# Designing a nanobody against a ribbon-helix-helix protein

The target is a ribbon-helix-helix domain-containing protein from Alphaproteobacteria, or possibly one domain of it. The site spans two helical stretches and the tail of the chain.

Target sequence: MTDGVRKRSITLDGHRTSISLEEPFWEALKDLARERGVSLHALVQAIDHGRDDPDVNLSGALRVHVLRALQTKLRSFEDHSR

Starting nanobody (VHH): QLQLVESGGGLVQPGGSLRLSCAASGFTIRLFVTAWVRQPHGKGLEYIATIFGSVGVTWYSDSVKGRFTISRDNAKNTLYLQMNSLKPEDTAMYYCARLTFDKNKPQIQYKGQGTQVTVSS

The two are predicted to dock like this:
Amino acid sequence: MTDGVRKRSITLDGHRTSISLEEPFWEALKDLARERGVSLHALVQAIDHGRDDPDVNLSGALRVHVLRALQTKLRSFEDHSR
Amino acid sequence: QLQLVESGGGLVQPGGSLRLSCAASGFTIRLFVTAWVRQPHGKGLEYIATIFGSVGVTWYSDSVKGRFTISRDNAKNTLYLQMNSLKPEDTAMYYCARLTFDKNKPQIQYKGQGTQVTVSS
């Protein structure tokens, strides 16, 4: 287990795609998939489909998704609700 | 089978420091969102510090920001709260908790029995 970037291969829509993510981001995606009741593959595929911007690669889109999900959770504590 | 056991509470003078510990068993704290929550006598629970297991990001309430530090030792499966510059209003029962999120709202999934912190004025 390292803090460095790891290259992983995933098949999306019949095409092999390479993902380069640091282990904490990969584990955060797994946690999000579990929380949302979907497979990790389904989550990655949904993020891939939602990023039709040609200037954003998949690995970057995944990092941004993890960041935004975390930001939403952090804001939820400002409500102080249980 | 899940347990969270807090320790390290006690009596301290204003301006003093304490370090709370929380020994977790039955789950791996690195994989979950864990937090310190407190309850002043006769009042509700307050989230004061949170650490997000997978990314290690921390959050602090405004009431403790700059004075309290949440940390963990993943090898010992233990969560810590370093409390500095303590004030009488920090007097409360302090609990270690594992959180989950339902519709983006935090829920306490498990919490320990607590450890009392009393800051005398």

All structures and binding effects here come from computation, not experiment. Residues are numbered sequentially along each chain, not by an antibody scheme, and CDR1, CDR2 and CDR3 are the binder's variable loops. Each mutant is made from the running best, initially the starting nanobody, and compared with it.

## Mutant 1: F52V

Problem: What happens when F52V shrinks a CDR2 phenylalanine to valine?

Solution: The mutant ranks far lower. Binder F52 lies against target L70, K73, L74 and F77, whereas the valine version has no reliable binding pose. A short, branched side chain probably cannot reach across this largely hydrophobic patch.

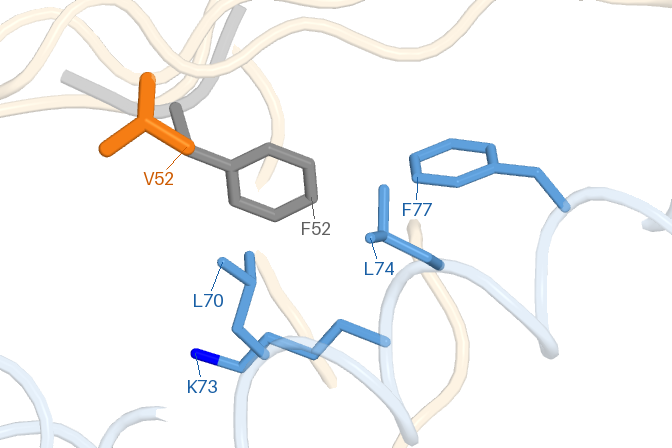
F52V laid onto the earlier pose, with the old side chain gray, the new one orange and target L70, K73, L74 and F77 blue. Only one of the repeated predictions is pictured each time, with dashes for its possible hydrogen bonds; the text follows the consensus of the predictions, so the two can differ.

## Mutant 2: S54W+W59L

Problem: How does S54W+W59L fare, adding a tryptophan in CDR2 and removing one just beyond it?

Solution: Predicted affinity falls sharply. Binder S54 touches target E27 and hydrogen-bonds to D31, while binder W59 covers target L74 and F77. The mutant cannot be placed with confidence. Crowding at 54, lost hydrophobic cover at 59, or both could be responsible.

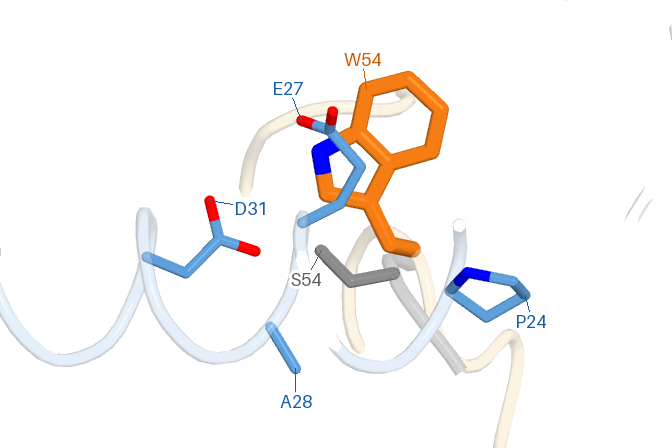
S54W beside target P24, E27, A28 and D31.

## Mutant 3: I108Y

Problem: What does I108Y, an aromatic substitution late in CDR3, do?

Solution: It is predicted to weaken binding greatly. Binder I108 has no consistent contact with the target, yet tyrosine leaves the pose uncertain. The contacts do not explain this, though isoleucine may support the loop's shape.

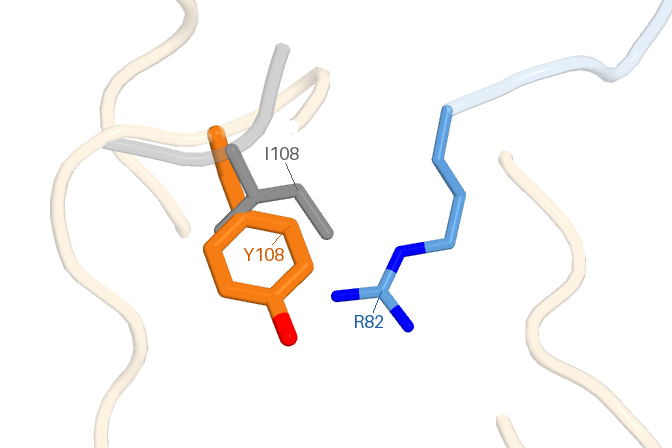
I108Y superimposed on the earlier pose, with target R82.

## Mutant 4: T58I

Problem: T58I replaces threonine with isoleucine at the end of CDR2. How does it rank?

Solution: It ranks higher and becomes the running best. Neither residue at binder position 58 touches the target steadily, so the contacts offer no explanation. An indirect effect on neighboring binder V57 and W59 is one possibility.

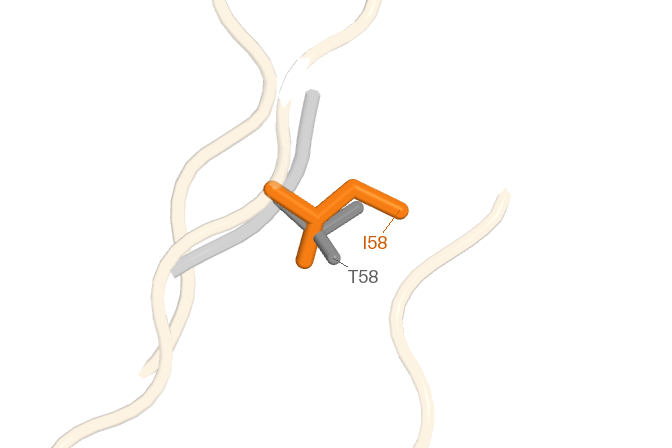
T58I with the old binder laid onto the new pose and no target residue near enough to draw.

## Mutant 5: T50R

Problem: What follows when T50R puts arginine at the base of CDR2?

Solution: The mutant comes out far behind in the prediction. Binder T50 rests against target F77, and with arginine no dependable pose emerges. A long, charged side chain probably fits poorly beside that ring.

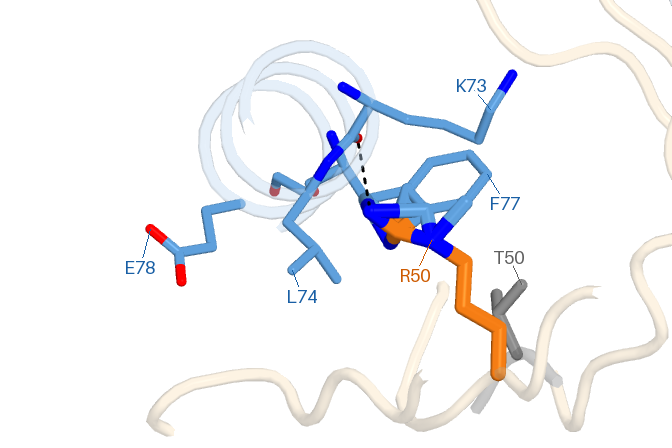
T50R with target K73, L74, F77 and E78.

## Mutant 6: F52L+N104D

Problem: F52L+N104D brings leucine into CDR2 and aspartate into CDR3. Which way does predicted affinity move?

Solution: Predicted affinity rises, and both substitutions join T58I in the running best. Binder L52 keeps target K73 and L74 but gives up L70 and F77, while binder D104 touches target T72 as asparagine does. Elsewhere, binder W59 gains a hydrogen bond to target E78, binder P106 reaches target H80, and binder V57 leaves target L70.

Leucine may preserve hydrophobic reach that valine lacks, and aspartate may suit the positive charge of nearby target K73. Neither substitution is tested alone, so the credit belongs to the pair.

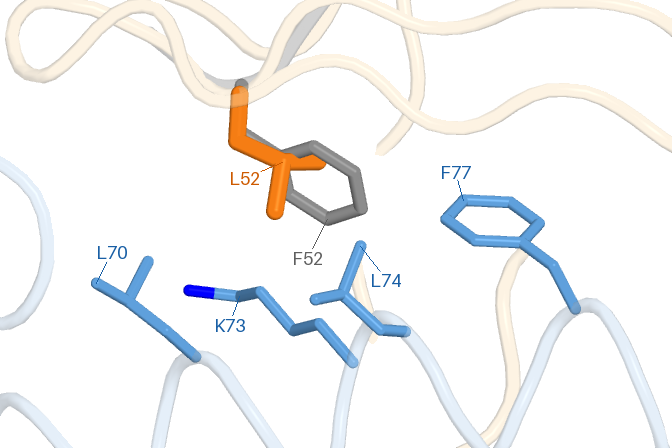
F52L among target L70, K73, L74 and F77.

## Mutant 7: L99H+P106L

Problem: What is the effect of L99H+P106L, both in CDR3?

Solution: The pair is expected to reduce affinity. Binder L99 touches target F77, but H99 has no lasting target contact. Binder L106 retains proline's contacts with target S76, F77 and H80, and binder V33 and L52 pick up target F77. The more polar histidine is a plausible cause, although losing proline's rigidity could also matter.

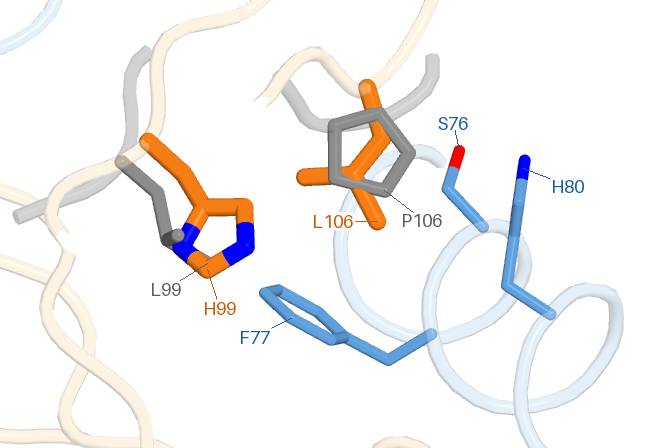
L99H+P106L near target S76, F77 and H80.

## Mutant 8: T50W+F101D

Problem: How does the design respond to T50W+F101D, with tryptophan at the base of CDR2 and aspartate in CDR3?

Solution: It ranks much lower. In the running best, binder T50 meets target F77, and binder F101 lies against target E35, K73 and F77. The mutant has no trustworthy pose. Tryptophan may be too bulky, while aspartate removes a hydrophobic ring and may repel target E35.

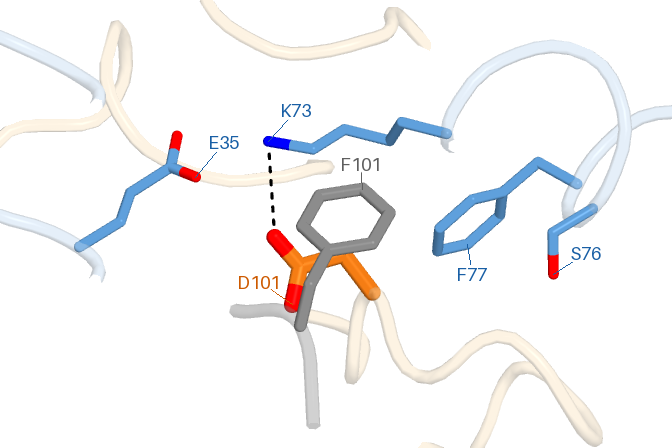
F101D with target E35, K73, S76 and F77.

## Mutant 9: S54R+F101L

Problem: S54R+F101L places arginine in CDR2 and leucine in CDR3. What results?

Solution: Predicted affinity falls steeply. Binder S54 hydrogen-bonds to target D31, including through backbone, and binder F101 spans target E35, K73 and F77. After the substitutions, the binding geometry is unresolved. Arginine might seem suited to an acidic patch, but its length, the loss of the ring at 101, or both may outweigh any attraction.

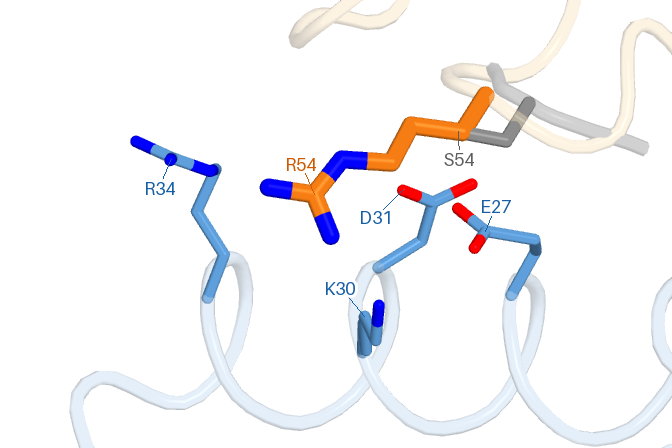
S54R beside target E27, K30, D31 and R34.

## Mutant 10: F32L

Problem: Where does F32L, a swap of phenylalanine for leucine in CDR1, leave the design?

Solution: It comes out behind in the prediction. Binder F32 leans on target R34, which leucine only grazes. A flat aromatic face probably offers arginine a better surface than the smaller aliphatic group does.

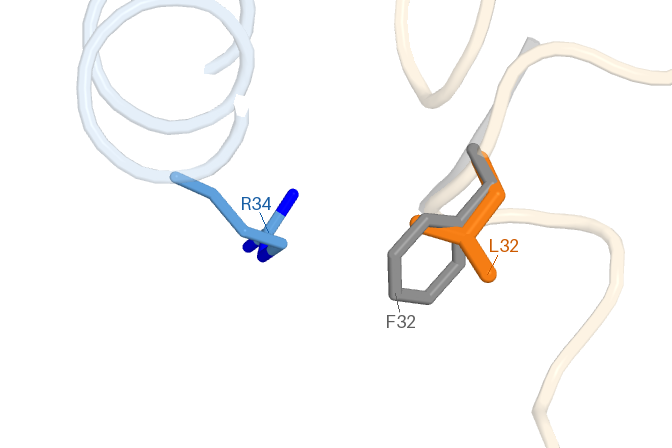
F32L next to target R34.

## Mutant 11: V55W+P106I

Problem: What does V55W+P106I do, with tryptophan in CDR2 and isoleucine in CDR3?

Solution: The combination is predicted to weaken binding. Binder V55 touches target A28, and tryptophan extends this to target D31, L32, V66 and L70. Binder I106 keeps target F77 and H80 but drops S76. Binder L52 gains target F77, while binder Y47 and V57 lose target F77 and L74, respectively.

Broader contact at one position does not guarantee a higher rank. Tryptophan may shift the interface, or CDR3 may miss its proline.

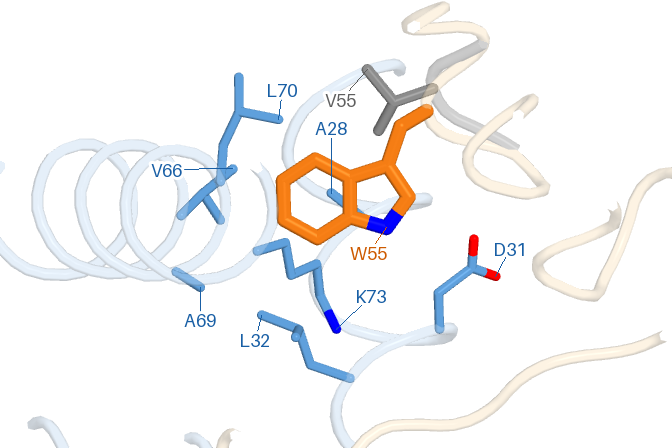
V55W amid target A28, D31, L32, V66, A69, L70 and K73.

## Mutant 12: F101R

Problem: How does F101R, which adds a positive charge to CDR3, compare?

Solution: It is expected to reduce affinity substantially. The contacts of binder F101 with target E35, K73 and F77 give way to an uncertain pose. Arginine could in principle pair with the glutamate, but it would also approach the lysine and probably cannot replace the ring's hydrophobic fit.

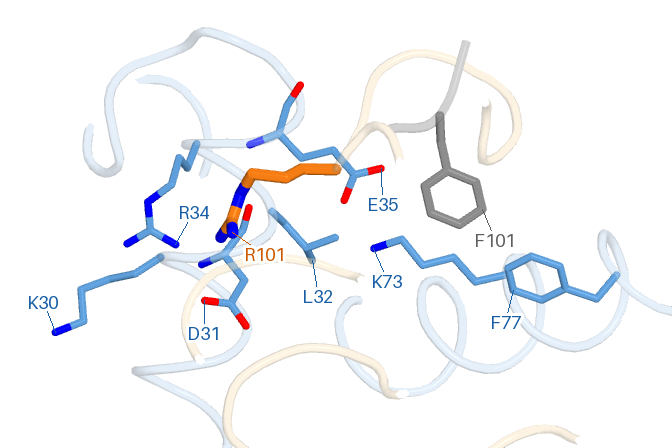
F101R overlaid on the earlier pose, with target residues including D31, E35, K73 and F77.

## Mutant 13: F101Y+P106Q

Problem: F101Y+P106Q gives CDR3 a hydroxyl and an amide. How does it fare?

Solution: The mutant ranks far below the running best. Binder F101 and P106 both meet target F77, the former also touching target E35 and K73, the latter target S76 and H80. No convincing pose remains. Polar groups may be unwelcome around F77, but the two effects cannot be separated.

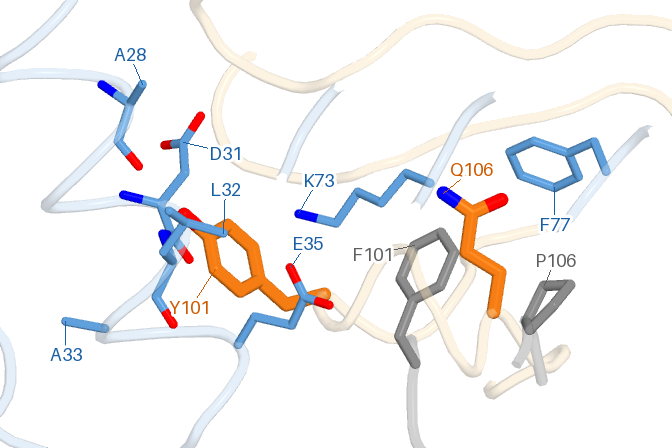
F101Y+P106Q laid onto the earlier pose, with target residues including D31, L32, E35, K73 and F77.

## Mutant 14: T50M

Problem: What happens when T50M puts flexible methionine at the base of CDR2?

Solution: Predicted affinity falls a long way. Binder M50 touches target F77 just as threonine does, so the contacts do not account for the drop. Together with T50R, this suggests that the position has little room for a longer side chain, charged or not.

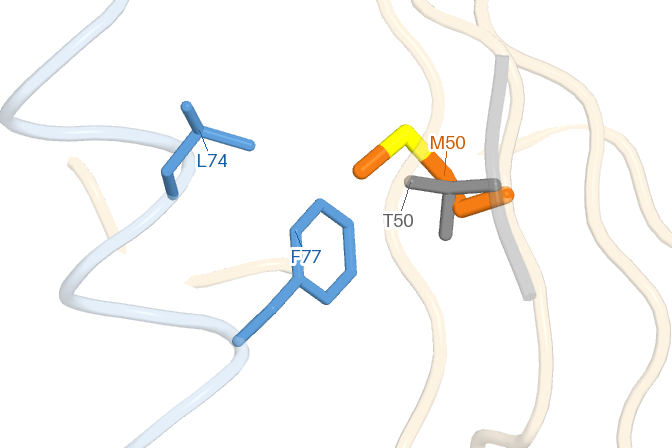
T50M beside target L74 and F77.

## Mutant 15: L52S+D104S

Problem: What comes of L52S+D104S, which puts serine in both CDR2 and CDR3?

Solution: This mutant comes out far behind in the prediction. Binder L52 contacts target K73 and L74, and binder D104 contacts target T72, but the serine version cannot be positioned reliably. As with F52V, too little hydrophobic bulk at 52 is a likely cause, though the lost charge at 104 may contribute.

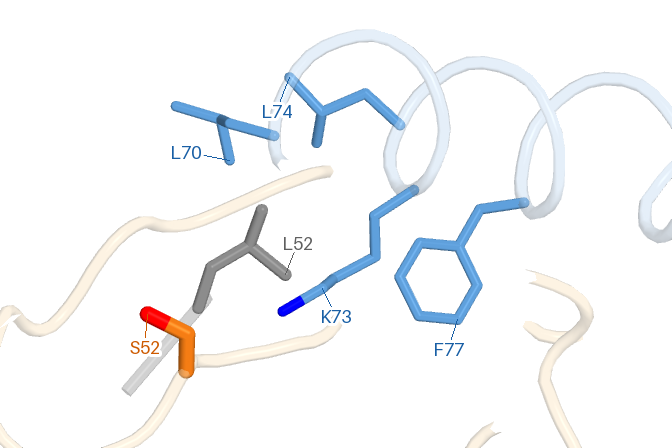
L52S with target L70, K73, L74 and F77.

## Mutant 16: F101I+D104T

Problem: How does F101I+D104T rank, with two beta-branched residues entering CDR3?

Solution: It ranks far lower. Binder I101 keeps target K73 and F77 but loses E35. Binder D104 sits against target T72, whereas threonine only brushes target T72, S76 and H80. Binder Y47 trades target H80 for S81, gaining a backbone hydrogen bond. A looser CDR3 fit, from either substitution or both, may outweigh that gain.

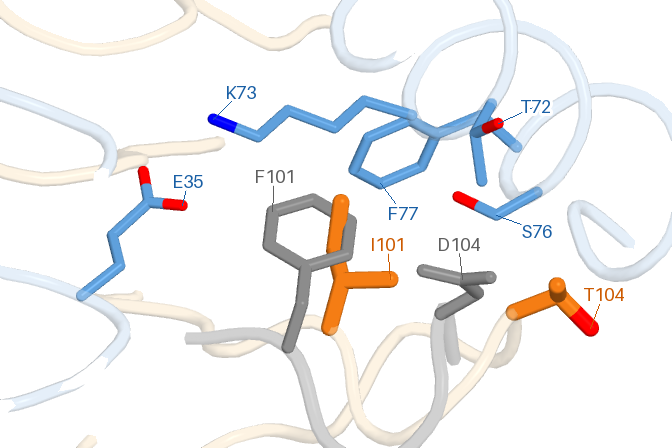
F101I+D104T near target E35, T72, K73, S76 and F77.

## Mutant 17: D104I

Problem: D104I exchanges an acidic CDR3 residue for a hydrophobic one. What is the effect?

Solution: It is predicted to weaken binding. Binder residue 104 still touches target T72, but binder L52 loses target K73, and binder W59 loses its hydrogen bond to target E78. Aspartate's charge or polarity may help seat the wider interface.

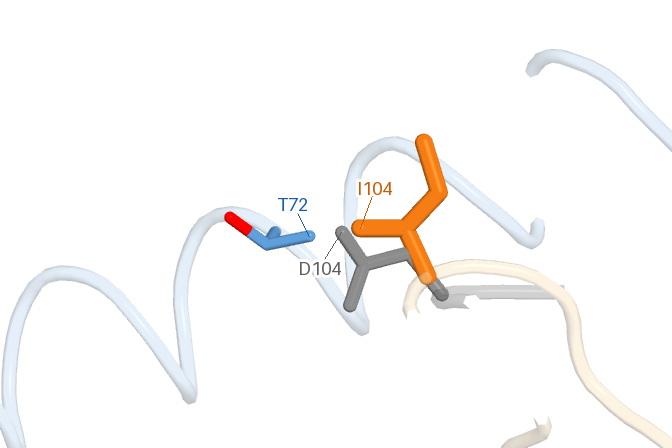
D104I next to target T72.

## Mutant 18: V55T+L99M

Problem: What follows from V55T+L99M, with threonine in CDR2 and methionine in CDR3?

Solution: The pair is expected to enhance affinity, and both substitutions enter the running best. Binder T55 keeps target A28 and adds L70, while binder M99 retains leucine's contact with target F77. Binder V33 also reaches F77, and binder Y47 gains contact and a backbone-to-backbone hydrogen bond with target S81, although binder L52 loses target K73.

Both substitutions roughly preserve size and may let the surfaces settle more closely. Their separate contributions are unknown.

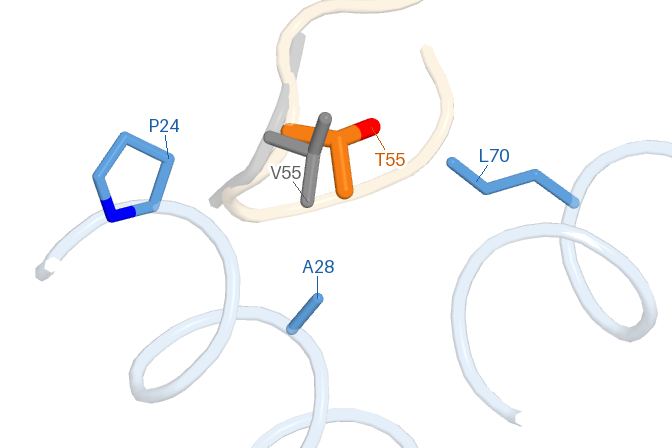
V55T beside target P24, A28 and L70.

## Mutant 19: G53K+T100Y

Problem: How does G53K+T100Y fare, enlarging a residue in each of CDR2 and CDR3?

Solution: Predicted affinity falls sharply. Binder G53 and T100 only skim target D31 and E35, respectively, and the mutant yields no reliable pose. Those faint contacts explain little. Glycine may allow the CDR2 turn, or either larger residue may lack room.

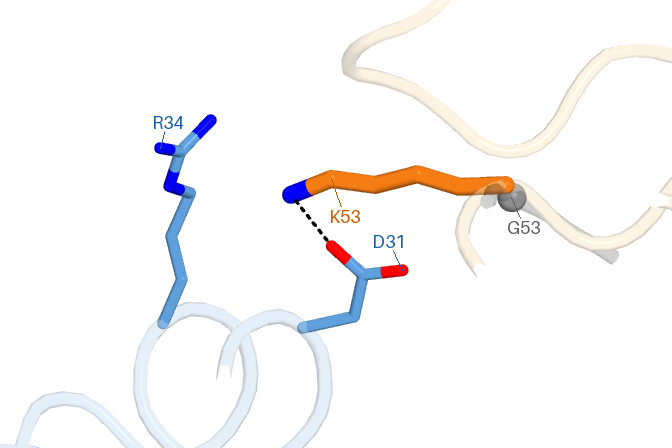
G53K near target D31 and R34.

## The design with F52L+V55T+T58I+L99M+N104D

Mutant 18 is the overall best and ranks far higher than the starting nanobody. Its interface is predicted with moderate confidence.

Final sequence: QLQLVESGGGLVQPGGSLRLSCAASGFTIRLFVTAWVRQPHGKGLEYIATILGSTGVIWYSDSVKGRFTISRDNAKNTLYLQMNSLKPEDTAMYYCARMTFDKDKPQIQYKGQGTQVTVSS

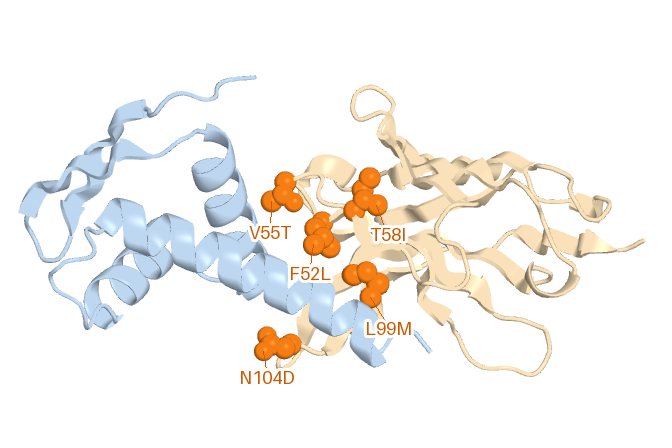
The whole final complex, with the target pale blue, the binder pale orange and side chains that differ from the start as orange spheres.

## What this target wants from a binder

The predictions favor a close, mostly hydrophobic fit around target F77, supplied by binder V33, Y47, T50, L52, W59, M99, F101 and P106. Binder L52, T55, V57 and W59 extend that cover over the patch formed by target L70 and L74.

On the binder, the favored choices are compact threonine at 50, a sizeable hydrophobic residue such as leucine at 52, and phenylalanine at 101, where every mutant with a replacement ranks far lower. Tryptophan at 59, methionine or leucine at 99 and proline at 106 also appear suitable, though that evidence comes from paired substitutions.

Around this core, the predictions favor an aromatic ring at binder 32 against target R34, aspartate at binder 104 beside target T72 and, less certainly, small residues at binder 54 and 55. Modelled polar links complete the rim: binder R30 forms a salt bridge with target E27, and binder S54, W59 and Y47 hydrogen-bond to target D31, E78 and S81, respectively.

The predictions argue against lengthening binder residue 50, shrinking 52 below leucine, bringing charge next to target F77, or adding bulk merely to gain contact. Binder positions with no steady target contact matter too, with isoleucine favored at both 58 and 108.